# A nanobody against a winged helix-turn-helix protein

The starting design is a nanobody (VHH) of 123 residues: QVQLVESGGGLAQAGGSLRLSCAASGRISSNYVMAWFRQPPGKEREFVAAGRPSDGFTYYADSVKGRFTISRDNAKNTVYLQMNSLKPEDTAVYYCAAGRGGRWRDREAYDYWGQGTQVTVSS

Its target is a winged helix-turn-helix domain-containing protein from Gilvibacter, or possibly one domain of it: MSLEIKSRIWIEKDGQTLLGHGRVQLLAAIEATGSLSAAAKSISLSYKKAWRLLDEMNTTAATPLVVTSVGGKDGGGAQLTEAGTQIVASFNHIRSECDKLLDQLSKQLPPA

In silico complex, binder last:
Amino acid sequence: MSLEIKSRIWIEKDGQTLLGHGRVQLLAAIEATGSLSAAAKSISLSYKKAWRLLDEMNTTAATPLVVTSVGGKDGGGAQLTEAGTQIVASFNHIRSECDKLLDQLSKQLPPA
Amino acid sequence: QVQLVESGGGLAQAGGSLRLSCAASGRISSNYVMAWFRQPPGKEREFVAAGRPSDGFTYYADSVKGRFTISRDNAKNTVYLQMNSLKPEDTAVYYCAAGRGGRWRDREAYDYWGQGTQVTVSS
Repeated sequence: MSLEIKSRIWIEKDGQTLLGHGRVQLLAAIEATGSLSAAAKSISLSYKKAWRLLDEMNTTAATPLVVTSVGGKDGGGAQLTEAGTQIVASFNHIRSECDKLLDQLSKQLPPA
Repeated sequence: QVQLVESGGGLAQAGGSLRLSCAASGRISSNYVMAWFRQPPGKEREFVAAGRPSDGFTYYADSVKGRFTISRDNAKNTVYLQMNSLKPEDTAVYYCAAGRGGRWRDREAYDYWGQGTQVTVSS
């Protein structure tokens, strides 16, 4: 099969972008590292842009998706809330289901 | 119940390659983080690499970044660690782990652990 259907999916709330591929990657990186700075570095994103995306998500969501903390073992940082963990899981599940459907439909494309 | 079984360890020369496998028995959610840790002789267990199947995000210890690659085969319920450009300091028992969350570098983030597989790299 040489042809593949591609798509880009994002979630909006009240006309504002809540989540898309890039924001999900930032949330995963925050979870993995426990730090906004380390998360931004891990996905090659400036700290300023990472902070802006975090602020936009938290403002748009009904409850914050990320909280920041100060201090603690190995320093302070950022972590996902329960809401943040749930929306990442939901987005990833939906993305997977869409990908499966698009893979199936790609097989129906005529040779080009 | 989930059991993790590592394989693929052994003896390698410096500069060589090995691929470790970790087969999971039982159901592990695609939202679980799958990780590799290692314990060098006389040292504490340290983080090597981790990934989460559901989003494909991967994260590596600085000491292995660029040399090791974590990957998985969902059909076989197996995670791999491709180890290239091996160095004598990579000698360790390598452990597979799986867990629901927390900081991926922290051992406390993982609920399930394998028994380990020995990797020895000679100069």

Every structure and binding effect described here is predicted by computation, not measured. Numbering is sequential along each chain, with no antibody scheme.

The nanobody sits mainly against one target helix. In its CDR2, Arg52 forms a salt bridge with target Glu31, the Asp55 backbone hydrogen-bonds to Gln25, and Phe57 rests on Ala28, Ala29, Ala32 and Ile43. Ser54 meets target Asn92, and Tyr59 meets Thr33. In CDR3, Arg103 lies against target Gly34, while Trp104 covers Ala32 and shares a backbone hydrogen bond with it.

Each trial alters the incumbent, the best design so far, and is compared with it. Substituted residues always belong to the binder, and the residues they touch to the target.

## The helix around target Ala32

Trial 1. Phe57 lies on three alanines and Ile43. Is p.Phe57Trp good or bad for binding?

Prediction: very bad. The nanobody no longer docks convincingly. Alanines make a shallow, nonpolar surface, and the larger indole may not fit where the phenyl ring does.

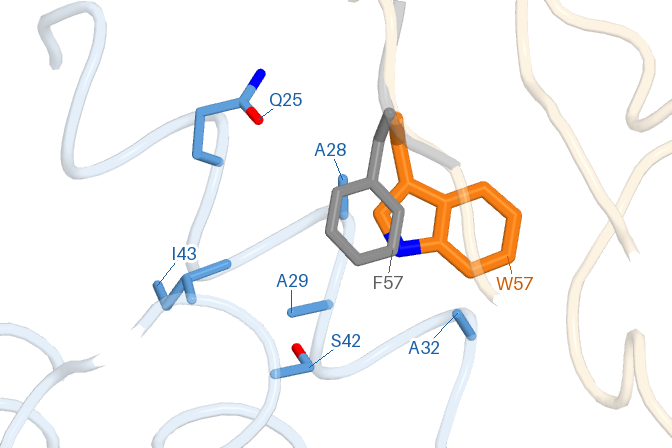
The p.Phe57Trp substitution near target Ala28, Ala29, Ala32 and Ile43, with the old side chain gray, the new one orange and target residues blue. The close-ups each come from a single predicted structure, whose polar contacts are dashed; the text goes by what most predictions agree on, which may be fewer bonds.

Trial 2. Asp55 bonds to Gln25, while Phe57 and Trp104 share Ala32. Do p.Asp55Thr, p.Phe57Ala and p.Trp104Ile make a weaker binder?

Prediction: yes, far weaker, with no reliable pose. Losing both aromatic rings probably uncovers much of the helix, though the three effects cannot be separated.

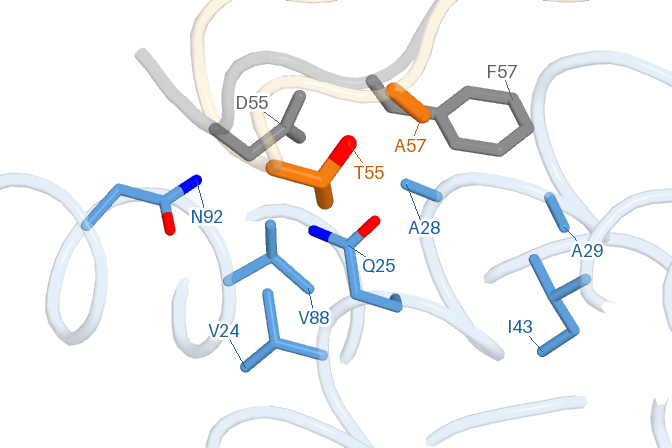
The p.Phe57Ala and p.Asp55Thr substitutions near target Gln25, Ala28 and Ile43.

Trial 3. Asp55, Arg103 and Trp104 touch Gln25, Gly34 and Ala32, respectively. How does a variant with p.Asp55Gly, p.Arg103Phe and p.Trp104Phe fare?

Prediction: much worse. Its placement becomes uncertain. A looser CDR2, a lost charge or a smaller ring could each be responsible.

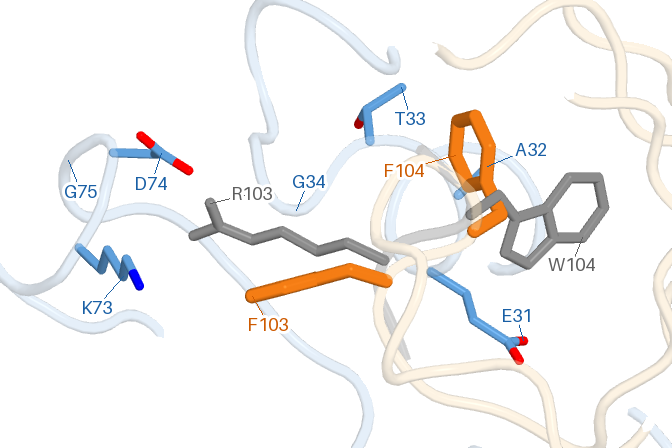
The p.Arg103Phe and p.Trp104Phe substitutions near target Glu31, Ala32 and Gly34.

## Around target Asn92 and Glu31

Trial 4. Ser54 touches only Asn92, on another helix. Good or bad for binding: p.Ser54Tyr?

Prediction: very good, and this becomes the incumbent. Tyr54 lies along Asn92, Arg95 and Ser96, probably burying surface that serine cannot reach. Binder Asn31 also gains contact with Ala89, Asp55 meets Ala28, and the Gly56 backbone bonds to Gln25.

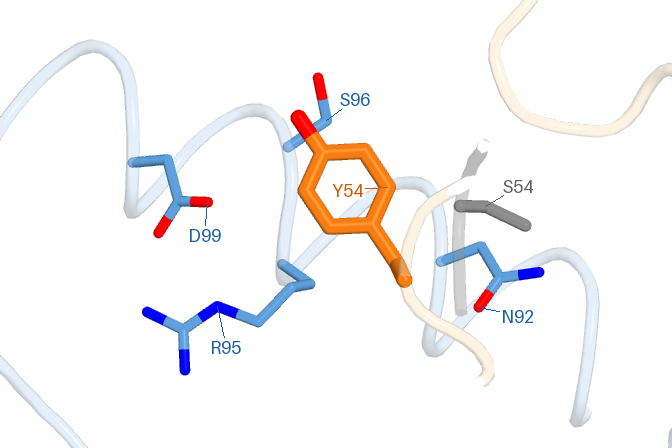
The p.Ser54Tyr substitution near target Asn92, Arg95 and Ser96.

Trial 5. Asp55 now rests against Ala28, and Gly102 in CDR3 just grazes Glu31. Do p.Asp55Ser and p.Gly102Gln weaken binding?

Prediction: no, they strengthen it, and both are carried forward. Gln102 reaches Glu31, Gln79 and Leu80 and hydrogen-bonds to the Leu80 backbone. Ser55 only brushes Asn92. Binder Arg103 gains a backbone-to-backbone bond with Glu31, while the Asn31 packing, the Tyr54 contact with Arg95 and the Gly56 bond fade. A long amide reaching a target strand is a plausible source of the gain, but neither substitution is tested alone.

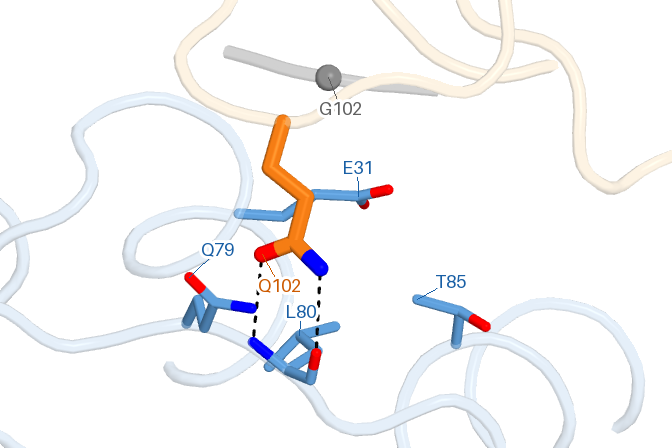
The p.Gly102Gln substitution near target Glu31, Gln79 and Leu80.

Trial 6. Ser30 in CDR1 skims Ala89, and Arg103 has its backbone bond to Glu31. How do p.Ser30Gly and p.Arg103His compare with the incumbent?

Prediction: far worse. Gly30 has no lasting contact, yet His103 keeps the bond and adds Gly34. These contacts do not explain so large a drop.

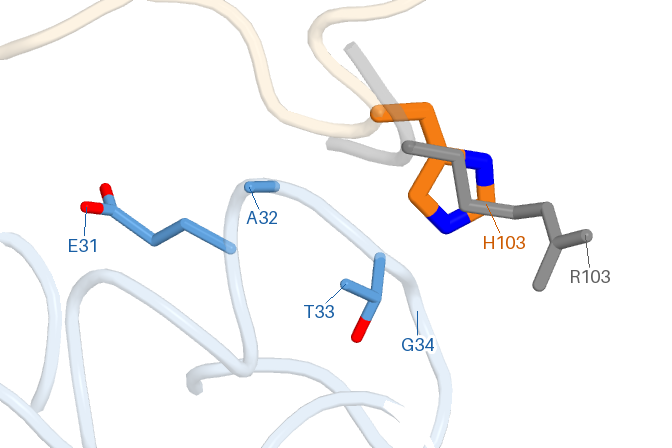
The p.Arg103His substitution near target Glu31 and Gly34.

Trial 7. Ser55 makes only its light contact with Asn92. Is p.Ser55Thr good or bad?

Prediction: neither, so serine stays. Thr55 brushes His21, Val24, Gln25 and Asn92, apparently too lightly for the extra methyl group to matter.

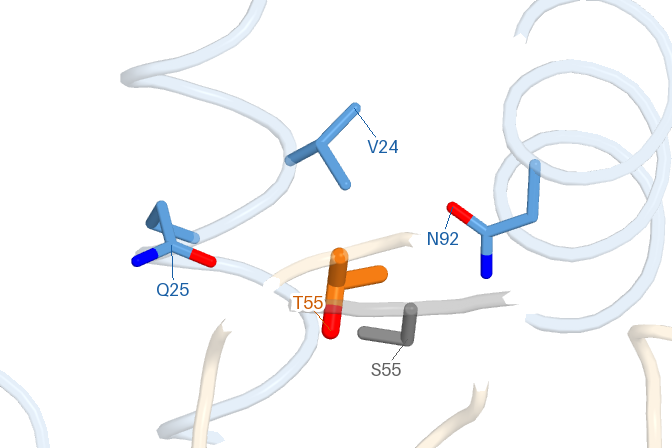
The p.Ser55Thr substitution near target Val24, Gln25 and Asn92.

Trial 8. Tyr54 lies on Asn92, His93 and Ser96, Gln102 bonds to Leu80, and Trp104 covers Glu31 and Ala32. Do p.Tyr54Ser, p.Gln102Met and p.Trp104Tyr make a weaker binder?

Prediction: yes, much weaker, and no dependable pose emerges. Restoring serine undoes an earlier gain, and methionine lacks glutamine's hydrogen-bonding amide. The smaller ring at 104 may add to the loss.

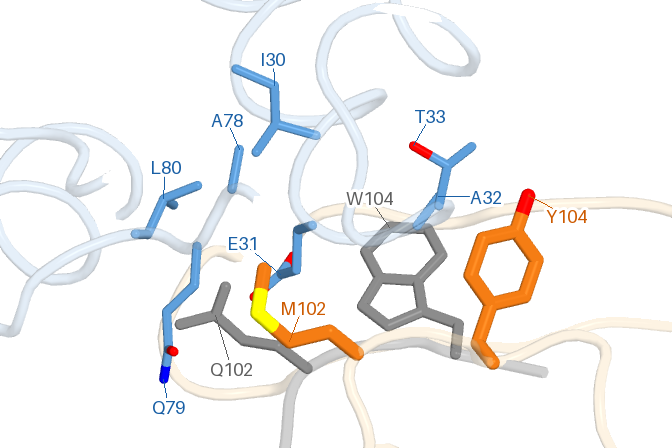
The p.Gln102Met and p.Trp104Tyr substitutions near target Glu31, Ala32 and Leu80.

## The alanine patch and its rim

Trial 9. Arg52 pairs with Glu31, Ser55 grazes Asn92, and Phe57 covers the alanine patch. How does the variant with p.Arg52Pro, p.Ser55Gly and p.Phe57Leu fare?

Prediction: far worse, without a trustworthy docking. Proline cannot form the salt bridge and may distort CDR2, while leucine offers no flat ring. Any of the three could contribute.

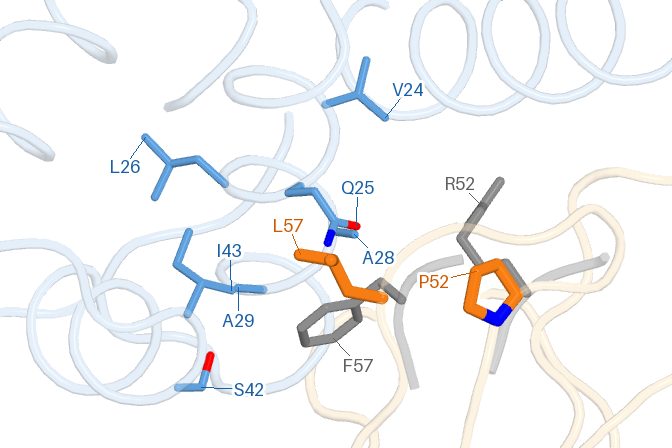
The p.Phe57Leu and p.Arg52Pro substitutions near target Gln25, Ala28, Ala29 and Ile43.

Trial 10. Binder Asn31 lightly touches Thr85 and Ala89, and Phe57 sits on its patch. Good or bad: p.Asn31Pro with p.Phe57His?

Prediction: very bad. The binder finds no clear seat. A polar imidazole seems a poor match for alanines and isoleucine, though proline could also disturb CDR1.

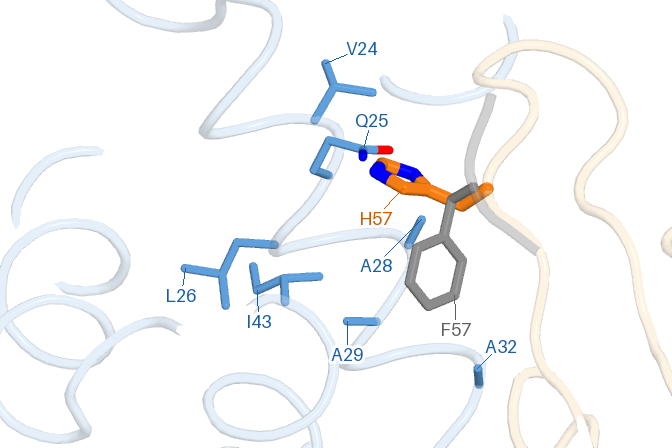
The p.Phe57His substitution near target Ala28, Ala29, Ala32 and Ile43.

Trial 11. Ser55 brushes Asn92, Phe57 covers the patch, and Tyr59 leans on Ala32 and Thr33. Do p.Ser55Tyr, p.Phe57Tyr and p.Tyr59Asn weaken binding?

Prediction: yes, they do. Tyr55 meets Ala28, Glu31 and Val88 and hydrogen-bonds to Glu31, as Trp104 now does. Tyr57 keeps the patch and bonds to Ser42. However, Asn59 hardly reaches Ala32 and Thr33, and Gln102 loses Gln79. The new bonds may not repay the lost packing, since polar groups must shed water to form them.

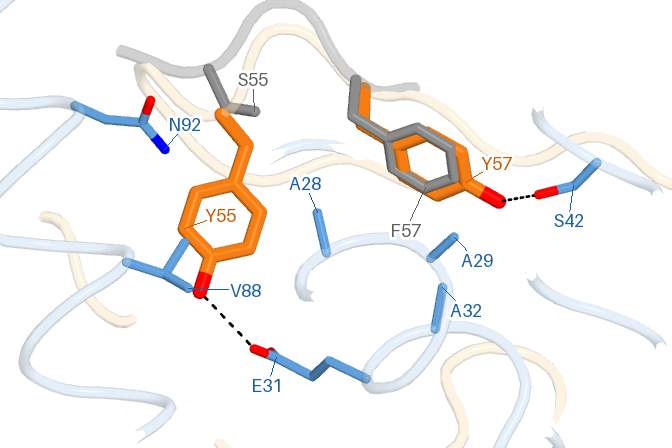
The p.Phe57Tyr and p.Ser55Tyr substitutions near target Ala28, Glu31, Ser42 and Val88.

## The target strand and the neighbouring helices

Trial 12. Ser55 grazes Asn92, Gln102 bonds to Leu80, and Arg103 bonds to Glu31. How do p.Ser55Asp, p.Gln102Asn and p.Arg103Trp fare together?

Prediction: much worse, with the pose left in doubt. Earlier designs dock with Asp55, so suspicion falls on CDR3. Asparagine may be too short to reach Leu80, and tryptophan is bulky and uncharged.

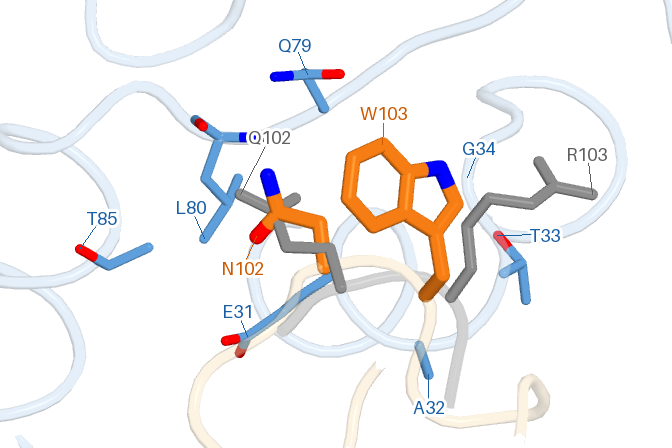
The p.Gln102Asn and p.Arg103Trp substitutions near target Glu31, Gly34 and Leu80.

Trial 13. Ser30 skims Ala89, Tyr54 lies on Asn92, His93 and Ser96, and Gly56 has no stable partner. Are p.Ser30Thr, p.Tyr54Pro and p.Gly56Ser good or bad?

Prediction: neither, and the incumbent stands. Thr30 makes no lasting contact, Ser56 brushes Gln25, and Pro54 retains Asn92 and Ser96. This suggests that position 54 can work with a nonpolar ring that is not aromatic.

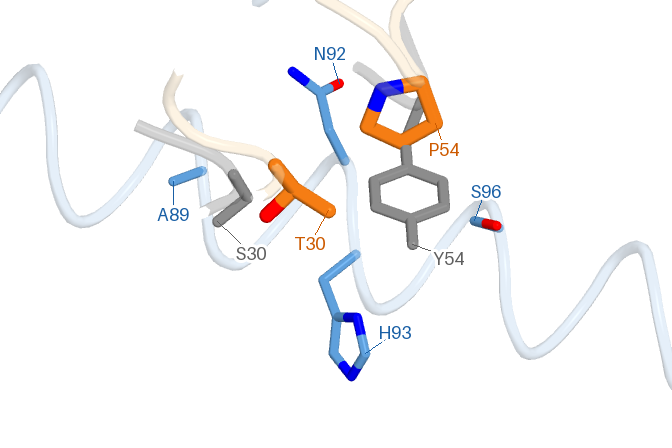
The p.Tyr54Pro and p.Ser30Thr substitutions near target Ala89, Asn92, His93 and Ser96.

Trial 14. Gln102 spans Glu31, Gln79 and Leu80. Does p.Gln102His make a weaker binder?

Prediction: yes, far weaker. His102 keeps only Gln79, and the bond to Leu80 is gone. A rigid ring probably cannot place a hydrogen-bonding group where the flexible glutamine does.

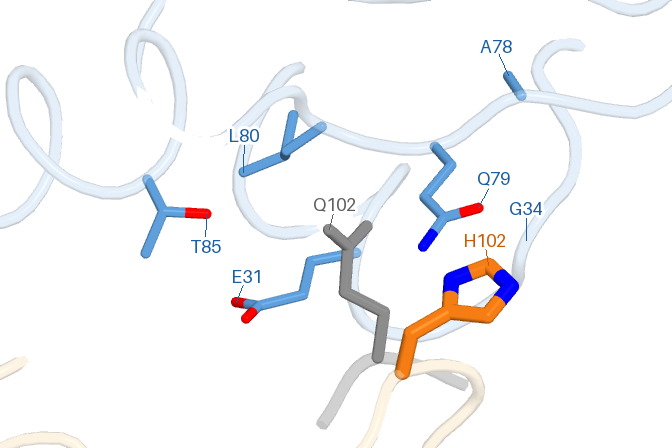
The p.Gln102His substitution near target Glu31, Gln79 and Leu80.

## Back along the helix from target Gly34

Trial 15. Tyr59 rests on Ala32 and Thr33, and Arg103 bonds to Glu31. How does the pair p.Tyr59Phe and p.Arg103Leu fare?

Prediction: far worse. No convincing complex forms. Position 59 loses only a hydroxyl, so the more drastic change at 103 is the likelier cause, though this is not isolated.

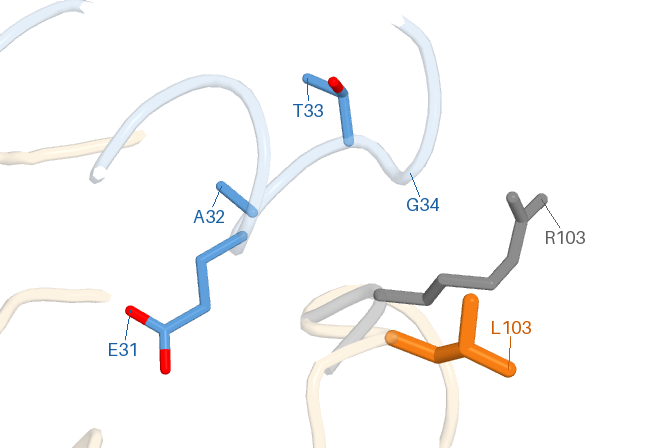
The p.Arg103Leu substitution near target Glu31, Thr33 and Gly34.

Trial 16. Arg103 holds Glu31 through its backbone. Good or bad: p.Arg103Tyr alone?

Prediction: very bad, and the docking becomes unreliable. Tyrosine has the same backbone groups, so that bond does not explain the result. Arginine's charge or flexibility may help to position CDR3, which would fit every replacement tried here.

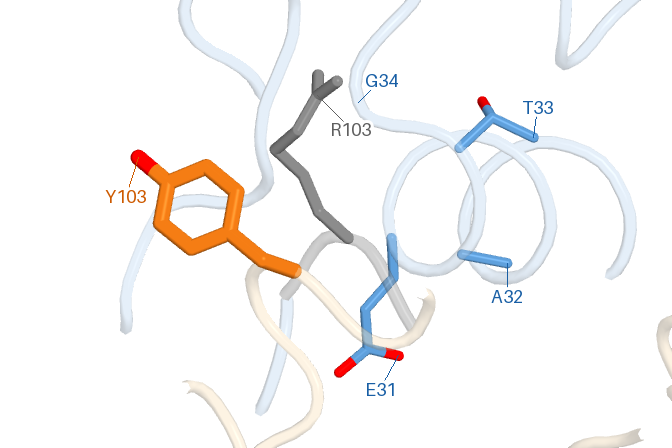
The p.Arg103Tyr substitution near target Glu31, Ala32 and Gly34.

Trial 17. Phe57 still covers Ala28, Ala29, Ala32 and Ile43. Does p.Phe57His by itself weaken binding?

Prediction: yes, greatly, leaving no credible pose. Histidine alone is thus enough to account for trial 10. The patch appears to select for both size and nonpolar character.

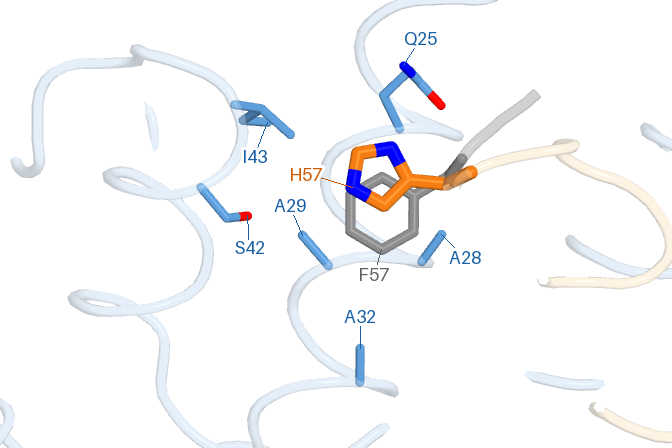
The p.Phe57His substitution near target Ala28, Ala29, Ala32 and Ile43.

Trial 18. Gly56 lacks a stable partner, Tyr59 leans on Ala32 and Thr33, and Gly101 grazes Glu31. How do p.Gly56Leu, p.Tyr59Leu and p.Gly101Glu fare?

Prediction: better, and all three are kept. Leu56 brushes His21 and Gln25, Leu59 holds Ala32, and Glu101 has no lasting target contact. Binder Phe57 gains a backbone bond to Gln25, and Arg103 settles against Gly34. Replacing two glycines may steady the loops, but no single substitution can take the credit.

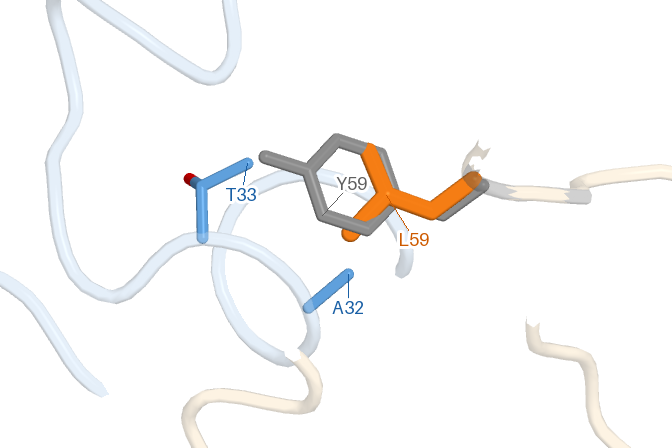
The p.Tyr59Leu substitution near target Ala32 and Thr33.

## What this target wants

The best design overall comes from trial 18. It carries p.Ser54Tyr, p.Asp55Ser, p.Gly56Leu, p.Tyr59Leu, p.Gly101Glu and p.Gly102Gln, has a confidently modelled interface, and is predicted to bind far better than the start.

Its sequence is: QVQLVESGGGLAQAGGSLRLSCAASGRISSNYVMAWFRQPPGKEREFVAAGRPYSLFTLYADSVKGRFTISRDNAKNTVYLQMNSLKPEDTAVYYCAAGREQRWRDREAYDYWGQGTQVTVSS

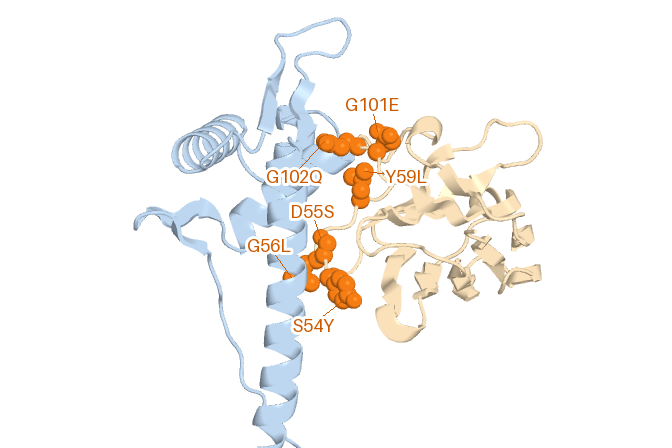
The final complex, with the target pale blue, the binder pale orange and the side chains that differ from the start as orange spheres.

The predictions favor phenylalanine at binder position 57, over the target's alanines and Ile43, and glutamine at 102, reaching the Leu80 backbone. They favor arginine at 103, beside Glu31 and Gly34, and more packing than serine offers at 54, where tyrosine covers Asn92 and Ser96. Arg52, paired with Glu31, and Trp104, over Ala32, also appear worth keeping, although neither is changed alone. Position 55 accepts serine or threonine, and leucine can serve at 59.

The predictions argue against tryptophan or histidine at 57, histidine at 102 and tyrosine at 103, and no variant lacking Arg103 holds up. They also caution against adding hydrogen bonds at the expense of close packing.